Engineer: The target is translation initiation factor IF-3 from an unclassified member of the Parcubacteria group, possibly one domain of it. In bacteria, IF-3 helps start protein synthesis by binding the small ribosomal subunit. The binder is a 63-residue minibinder. Here are the two sequences.
Target: MNTNDEIRLIDEAGKQLGIVPLAEAKKIAQDHNLDLVLITAKVKPPIYKLGDLEKFRYAQEKKYKKQKLRERQRVAKIIRLGFNEGIHDLQIKAKKAQEFLESGYSITIEMRLRGREKAHEDIAQQKITDFLTAILTPYTLIQPLTKTPSGFTMSLKK
Starting binder: SDDEVESVVGFLPSNDERPYVIVRTKDGTVYEGRVSDEEFDRGVRALERGDASYFLRLLRRLQ

In silico complex, binder last:
Amino acid sequence: MNTNDEIRLIDEAGKQLGIVPLAEAKKIAQDHNLDLVLITAKVKPPIYKLGDLEKFRYAQEKKYKKQKLRERQRVAKIIRLGFNEGIHDLQIKAKKAQEFLESGYSITIEMRLRGREKAHEDIAQQKITDFLTAILTPYTLIQPLTKTPSGFTMSLKK
Amino acid sequence: SDDEVESVVGFLPSNDERPYVIVRTKDGTVYEGRVSDEEFDRGVRALERGDASYFLRLLRRLQ
């Protein structure tokens, strides 16, 4: 950029400082012992902000990690339990649930009850309890165990 | 490509050091480093045209 090219300058706190030549913006940055951060080049004049490189890098990494965690929690992994599943199959599914929780995903557990199984909700609830007991990672309930027309559902996160 | 880039941030230091650029890809990988004044100017002009991948390609070659 030519040092006479105009930019829109914003101070570190976000206050508009107006449109100034790039040379003036560099002097302002130097006087404050700060850098110029290019915010956007898609508008004319381009927008720069006074800031510190290392402070900005740290803040951006923190925001990115927080955003990524929220995106994982938005995408629930579904684990379906069968009324007639044996303990071995429940333990396999519990280990998978644990791996998802450790990676930051939320989990939705579903159990469908069909026909005569609907008369045995106590057995269904015990099987879900056995599954949860096999999860060794700490977790938080998002949705408690809830009866639905087709069976049971619940949701967990780390 | 532009679809690969999540963000680009450029820094013009107040001292005599060269410009610094940070490019984040959508998979979370970060590319960063010092570039020449000419490279920074070319990259800013590319951003003006909507080409965010110029800085990514540049930083990949420098690594």
């Amino acid at each position: 950029m030519n040092t006479n090219d105009e930019i829109r300058l914003i101070d570190e706190a976000g206050k508009q400082l107006g449109i100034v030549p790039l040379a003036e913006a560099k002097k302002i940055a130097q006087d404050h012992n700060l850098d110029l951060v290019l915010i956007t080049a898609k508008v004319k004049p381009p927008i720069y902000k006074l800031g510190d490189l290392e402070k900005f890098r740290y803040a951006q990494e923190k925001k990115y990690k927080k955003q990524k965690l929220r995106e994982r929690q938005r995408v629930a992994k579904i684990i379906r339990l069968g009324f007639n599943e044996g303990i071995h199959d429940l333990q396999i599914k519990a280990k998978k649930a644990q791996e998802f929780l450790e990676s930051g995903y939320s989990i939705t557990i579903e159990m469908r009850l069909r026909g005569r199984e609907k008369a045995h909700e106590d057995i269904a609830q015990q099987k879900i309890t056995d599954f949860l007991t096999a999860i060794l990672t700490p977790y938080t309930l998002i949705q408690p165990l809830t009866k639905t027309p087709s069976g049971f559902t619940m949701s967990l996160k780390k | 490509s532009d679809d690969e880039v999540e963000s680009v941030v450029g820094f013009l230091p107040s001292n005599d050091e060269r410009p610094y650029v940070i490019v984040r890809t959508k998979d979370g990988t970060v590319y960063e480093g010092r570039v020449s004044d000419e490279e920074f100017d070319r990259g800013v002009r590319a951003l003006e045209r909507g080409d965010a991948s110029y800085f990514l390609r540049l930083l990949r070659r420098l690594q």
What does the site look like?

Analyst: Every structure and every binding outcome we discuss is the output of a prediction model, not a laboratory measurement. The target's site combines a strand, D35 to L38, with two helices: one contributes L22, K26, A29 and Q30, the other L53, F56, R57 and Q60. Y48 and G51 lie on neighbouring strand positions, and M1, L34, A41, K42 and D52 are in loops. V37, L53 and F56 offer greasy surface, while D35, K42 and R57 bring charge.

The binder's first strand pairs with the target's strand: the backbones of G10 and L12 hydrogen-bond with those of target L38 and L36. F11 sits between them, against V37, L53 and F56.

Engineer: Trial 1 is Y20F+L47W. Binder Y20, on strand 2, packs against target L53. Binder L47, on helix 1, only grazes L38, A41 and K42. What happens?

Analyst: Affinity is expected to stay about level, so the starting binder remains the best design so far. F20 keeps the L53 contact, and W47 packs on L38, T40, A41 and K42. Elsewhere, S14 loses A29 and D41 loses its hydrogen bond to M1's backbone. Those losses may offset the tryptophan's larger surface.

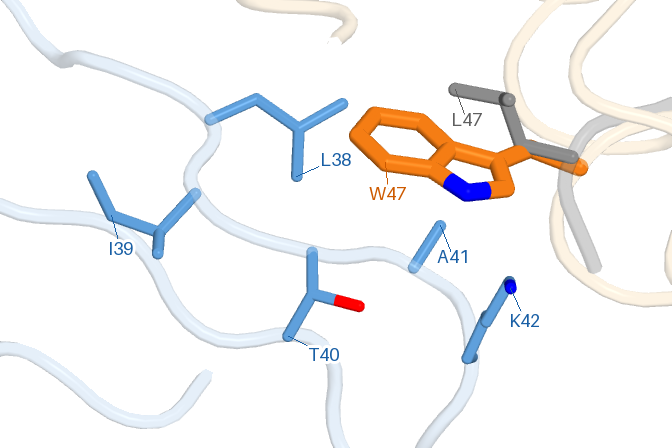
L47W beside target residues L38 to K42, with the old side chain gray, the new one orange and the target's residues blue. Only one of the repeated predictions is pictured each time, with dashes for its possible hydrogen bonds; the text counts only contacts that most of the models share.

Engineer: Trial 2 is F11Y, at the centre of strand 1. The phenylalanine packs on target V37, L53 and F56. Does a tyrosine suit the same place?

Analyst: This mutation is expected to reduce affinity, and the starting binder is kept. Y11 hydrogen-bonds to target D35 and packs on D35 and L53, but gives up V37 and F56. A polar hydroxyl is probably a poor match for this greasy patch, even with a new hydrogen bond.

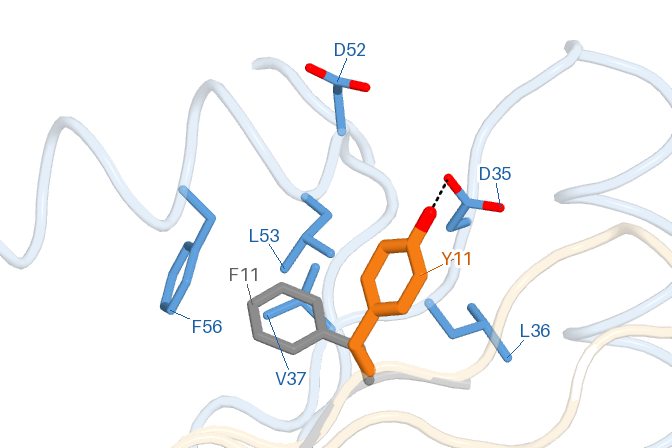
F11Y near target residues D35, V37, L53 and F56.

Engineer: Trial 3 is E32Q, on strand 3. Binder E32 forms a salt bridge with target R57. What does removing the charge do?

Analyst: No real change in affinity is expected, and the best design so far stays as it was. Q32 still reaches R57, now through a hydrogen bond. A full negative charge therefore seems unnecessary here.

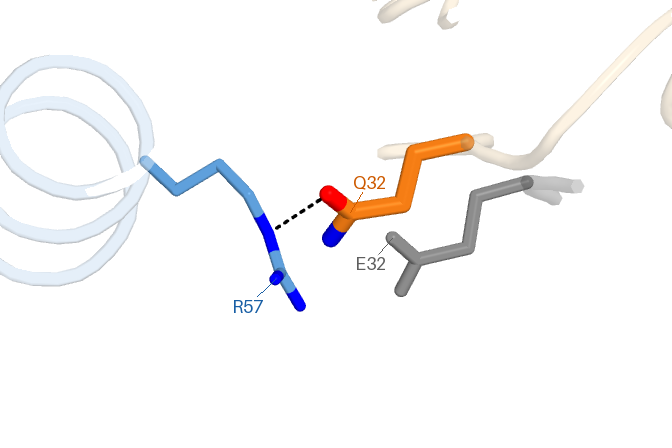
E32Q facing target residue R57.

Engineer: Trial 4 is R24K, on strand 2. The arginine makes a salt bridge with target E61 and packs on Y64. Can lysine stand in?

Analyst: It is expected to leave affinity roughly where it was, so R24 is retained. K24 loses both contacts and comes only loosely near Q67. Nearby, Y20 gains R57, while I22 moves from R57 to F56. The E61 salt bridge may contribute little, since losing it costs nothing visible.

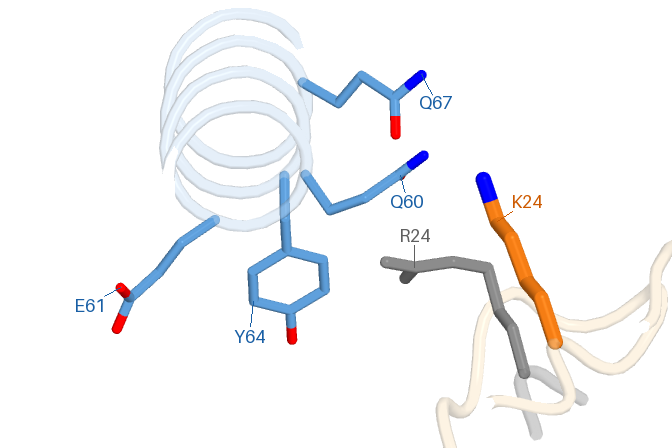
R24K near target residues E61, Y64 and Q67.

Engineer: Trial 5 is G10A+S14L. Binder G10 pairs with L38 through its backbone. S14, in the loop after strand 1, packs on A29 and Q30. Its side chain hydrogen-bonds to L34's backbone, and its own backbone bonds to D35. What follows?

Analyst: The pair is expected to reduce affinity, so neither mutation is carried forward. The model gives no reliable placement for the changed binder, so there are no new contacts to read. Leucine cannot make serine's side-chain hydrogen bond, which may matter, but this trial alone cannot separate the two mutations.

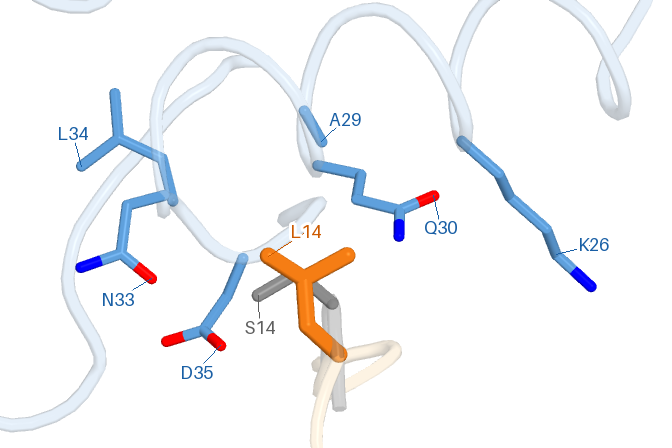
S14L near target residues A29, Q30, L34 and D35.

Engineer: Trial 6 is G10A by itself, again starting from the G10 backbone pairing with target L38. Where does that leave us?

Analyst: Affinity is expected to be much the same, and G10 stays. A10 keeps the backbone pairing and adds packing on L38, while L12 gains L22. The small methyl group appears to be tolerated. With G10A roughly neutral alone, suspicion for trial 5 falls on S14L, at least in that combination.

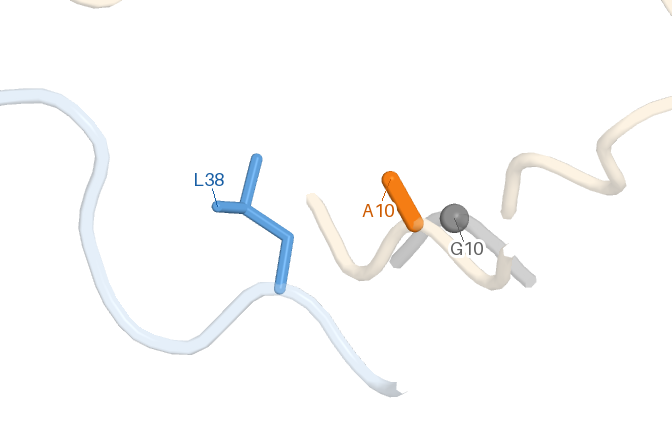
G10A beside target residue L38.

Engineer: Trial 7 is P13G+L47F. Binder P13, in the loop, lies near target D35 with little contact. L47 lightly touches L38, A41 and K42. What does this pair do?

Analyst: Together they are expected to reduce affinity, and the best design so far is unchanged. Again the model cannot place the binder with confidence, so the contacts do not explain the loss. Glycine is more flexible than proline, which might loosen the loop, but neither mutation is tested alone.

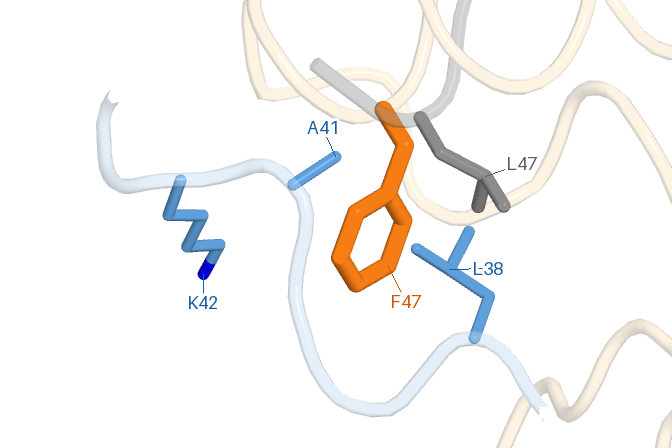
L47F near target residues L38, A41 and K42.

Engineer: Trial 8 is R24K+G28S. R24 has its salt bridge with target E61 and its packing on Y64. G28, on strand 3, is only marginally close to Y64. Does the serine add anything?

Analyst: Affinity is expected to remain about even, so both original residues stay. S28 hydrogen-bonds to target Q67, while K24 again has only a loose approach to that residue. The extra polar contact seems to bring little, as R24K without it also comes out level.

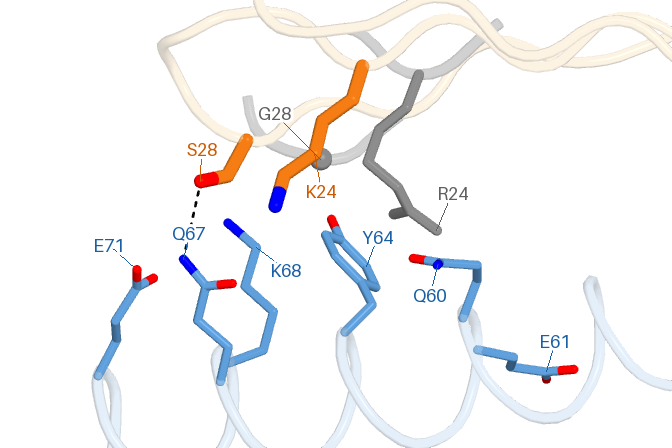
R24K and G28S near target residues E61, Y64 and Q67.

Engineer: Trial 9 is F11R. The phenylalanine is still the one packed on target V37, L53 and F56. What if that position carries a positive charge?

Analyst: F11R is expected to reduce affinity, and F11 remains in place. R11 forms a salt bridge with target D35 and packs on D35 and L53, but leaves V37 and F56. As with tyrosine, the polar gain probably does not repay the lost greasy contact.

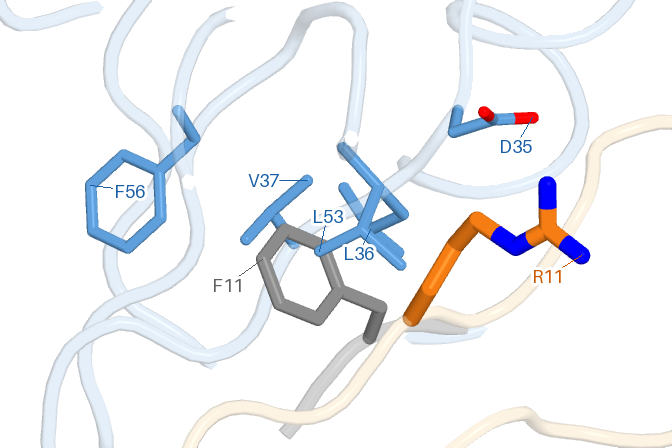
F11R near target residues D35, V37, L53 and F56.

Engineer: Trial 10 is D41M, on helix 1. The aspartate packs on target M1 and hydrogen-bonds to its backbone. How does methionine compare?

Analyst: It is expected to neither help nor hurt noticeably, so D41 is kept. M41 still packs on M1 but has no hydrogen bond. Its greasy side chain may compensate by suiting the target's methionine.

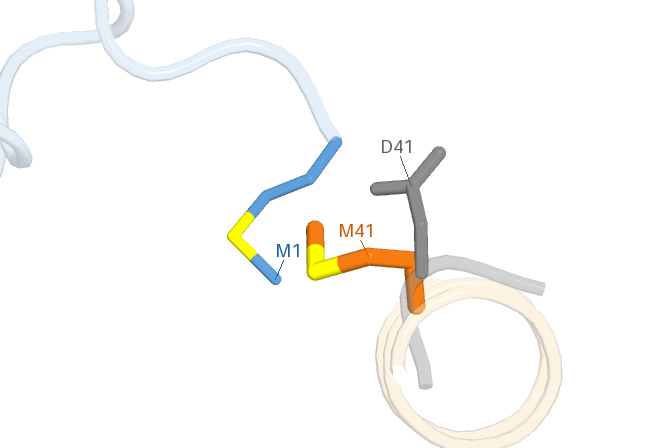
D41M against target residue M1.

Engineer: Trial 11 is F11Y+I22L. F11 covers target V37, L53 and F56. I22, on strand 2, packs on R57. What does the combination give?

Analyst: The double mutation is expected to reduce affinity, leaving the best design so far in place. Y11 hydrogen-bonds to D35 and to the backbones of G51 and L53, and packs on D35, V37, D52 and L53. It still lacks F56, and L22 only skims R57. F11Y is also unfavorable alone, so I22L at least provides no evident rescue.

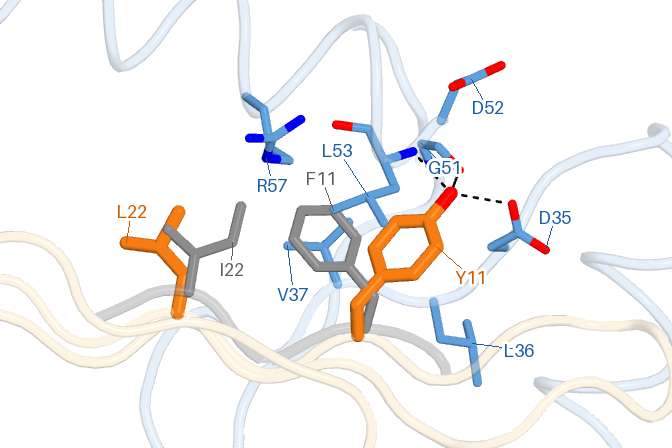
F11Y and I22L near target residues D35, V37, G51, L53 and R57.

Engineer: Trial 12 is F40Y, on helix 1. The phenylalanine comes close to target Y48 without packing firmly. What does the added hydroxyl do?

Analyst: This mutation is expected to enhance affinity, and the binder with Y40 becomes the best design so far. Y40 hydrogen-bonds to target Y48. That polar link, absent with phenylalanine, is the likely reason.

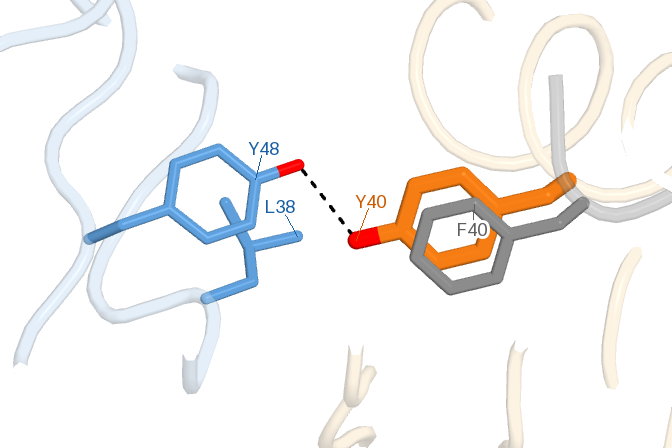
F40Y near target residues L38 and Y48.

Engineer: Trial 13 is D27S+E32L, on the binder that now carries Y40. D27, in a loop, is loosely near target Y64 and K68. E32 holds its salt bridge with R57. What changes?

Analyst: Overall, affinity is expected to hold steady, so D27 and E32 stay. The binder shifts on the target. S27 has no lasting contact, while L32 packs on Q60, E61 and Y64. R24 loses E61 and Y64. New greasy packing may balance the lost charge pairs, though the shift blurs the comparison.

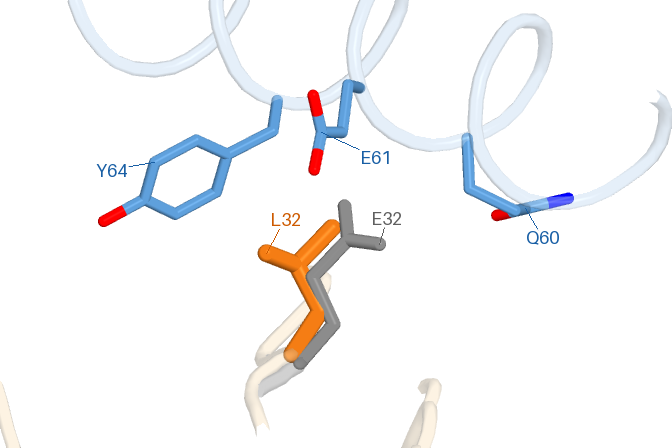
E32L near target residues Q60, E61 and Y64, with the old binder laid onto the new pose.

Engineer: Trial 14 is V9T+I22W. V9, on strand 1, packs on target F56. I22, on strand 2, packs on R57. What do these two do together?

Analyst: The pair is expected to enhance affinity, and both mutations are carried forward. W22 packs on F56 and Q60, while T9 keeps only a slight approach to V37. Y20 also gains F56 and R57. Salt bridges from R24 to E61 and from E32 to R57 disappear, and R24 now sits near like-charged K63. The tryptophan's broad aromatic surface is a plausible source of the gain, but V9T is not separated from it.

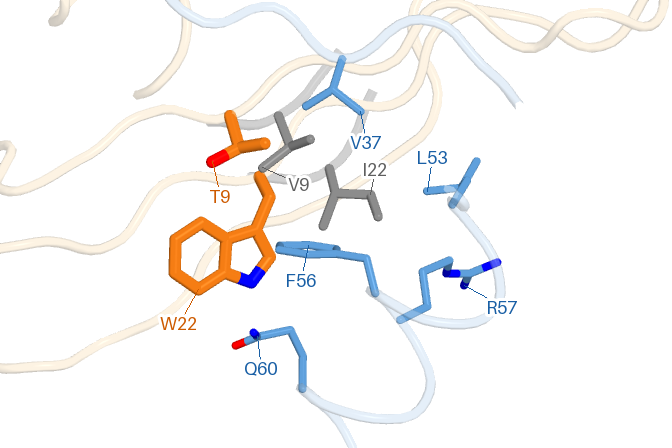
V9T and I22W near target residues V37, F56, R57 and Q60.

Engineer: Trial 15 is T29K+E32Q, both on strand 3. In the current best, with T9, W22 and Y40, neither T29 nor E32 has a steady target contact. Is there any effect?

Analyst: Affinity is expected to be practically unchanged, so the best design so far stands. K29 and Q32 also make no steady contact. Y20 loses F56, and E17 comes near like-charged E54. The mutated side chains probably sit too far from the target to matter much.

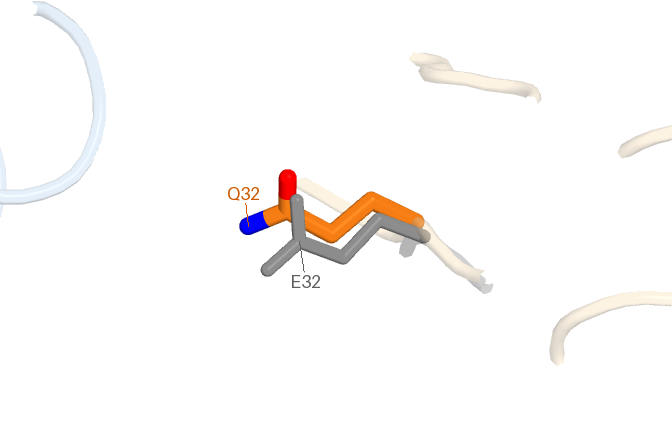
E32Q on the binder, with no target residue close enough to be drawn.

Engineer: Trial 16 is T29K alone. The threonine has no steady contact with the target. Does the lysine find one?

Analyst: It does not, and affinity is expected to be similar, so T29 remains. Without a nearby partner, the added positive charge probably has little to act on.

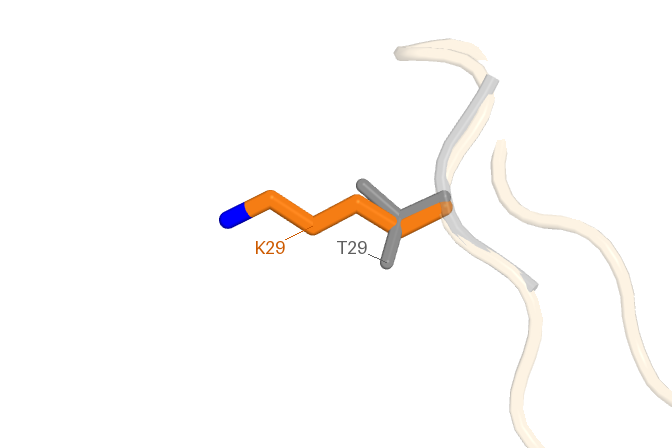
T29K on the binder, with no target residue close enough to be drawn.

Engineer: Trial 17 is F11A+Y40F. F11 packs on target V37, L53 and F56, and Y40 hydrogen-bonds to Y48. What happens when both side chains are cut back?

Analyst: Perhaps surprisingly, affinity is expected to come out about equal, and F11 and Y40 are retained. A11 keeps V37 and L53 but loses F56, and F40 loses the hydrogen bond. The binder also shifts: S14 trades A29 and Q30 for N33 and L34, and R24 regains E61. These rearrangements may offset the losses, but the contacts do not settle it.

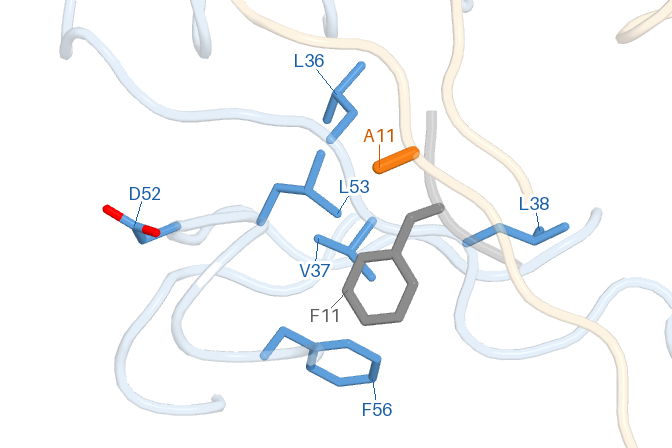
F11A near target residues V37, L53 and F56.

Engineer: Trial 18 is F11W, on the binder that still has F11 and Y40. The phenylalanine packs on target V37, L53 and F56. Is there room for a larger ring?

Analyst: F11W is expected to enhance affinity, and it becomes the new best. W11 keeps all three contacts and adds G51 and D52. Its larger aromatic surface, gained without giving up the greasy patch, is the likely reason.

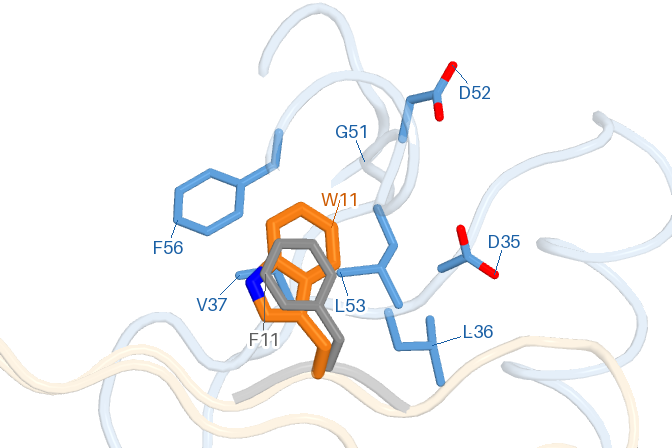
F11W near target residues V37, G51, D52, L53 and F56.

Engineer: Which design comes out on top overall, and how does it compare with the start?

Analyst: The binder from trial 18 does. It carries V9T, F11W, I22W and F40Y, and its affinity is expected to be far higher than the starting binder's. The model is confident of its interface, though whether it binds in reality is unknown.
Final binder: SDDEVESVTGWLPSNDERPYVWVRTKDGTVYEGRVSDEEYDRGVRALERGDASYFLRLLRRLQ

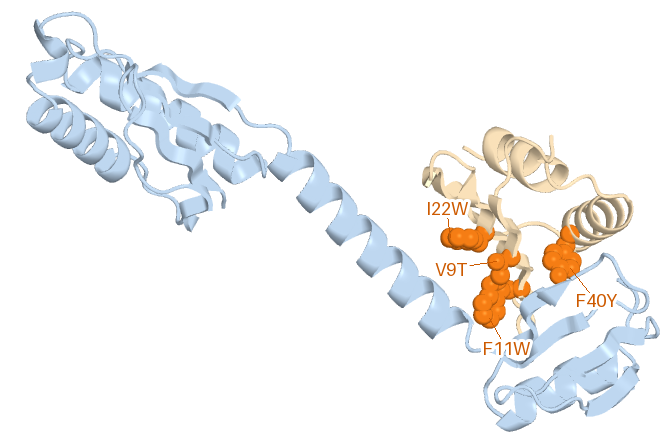
The whole final complex, with the target pale blue, the binder pale orange and the side chains that differ from the start as orange spheres.

Engineer: What does this target want from a binder?

Analyst: The predictions favor a strand that pairs with target L36 to L38, with a broad aromatic side chain at position 11 over V37, L53 and F56. Tryptophan does best there, while tyrosine and arginine do worse despite new polar contacts with D35. Alanine comes out level only alongside Y40F and a shifted pose, so it doesn't show that the position is unimportant.

Position 22 appears to suit tryptophan, which reaches F56 and Q60, although that gain came together with V9T. At position 40, tyrosine is favored for its hydrogen bond to Y48; its reversal was tested only alongside F11A. S14 is best left as a small polar residue bonding to L34's backbone, since S14L is the likely problem in trial 5.

Positions 10, 24, 29, 32 and 41 look more forgiving. The tested changes there, alone, are roughly neutral, so salt bridges with E61 or R57 don't appear essential. L47 remains unclear: tryptophan is tolerated with Y20F, while phenylalanine fails with P13G. The main thing to avoid is trading greasy contact at position 11 for a polar or charged one.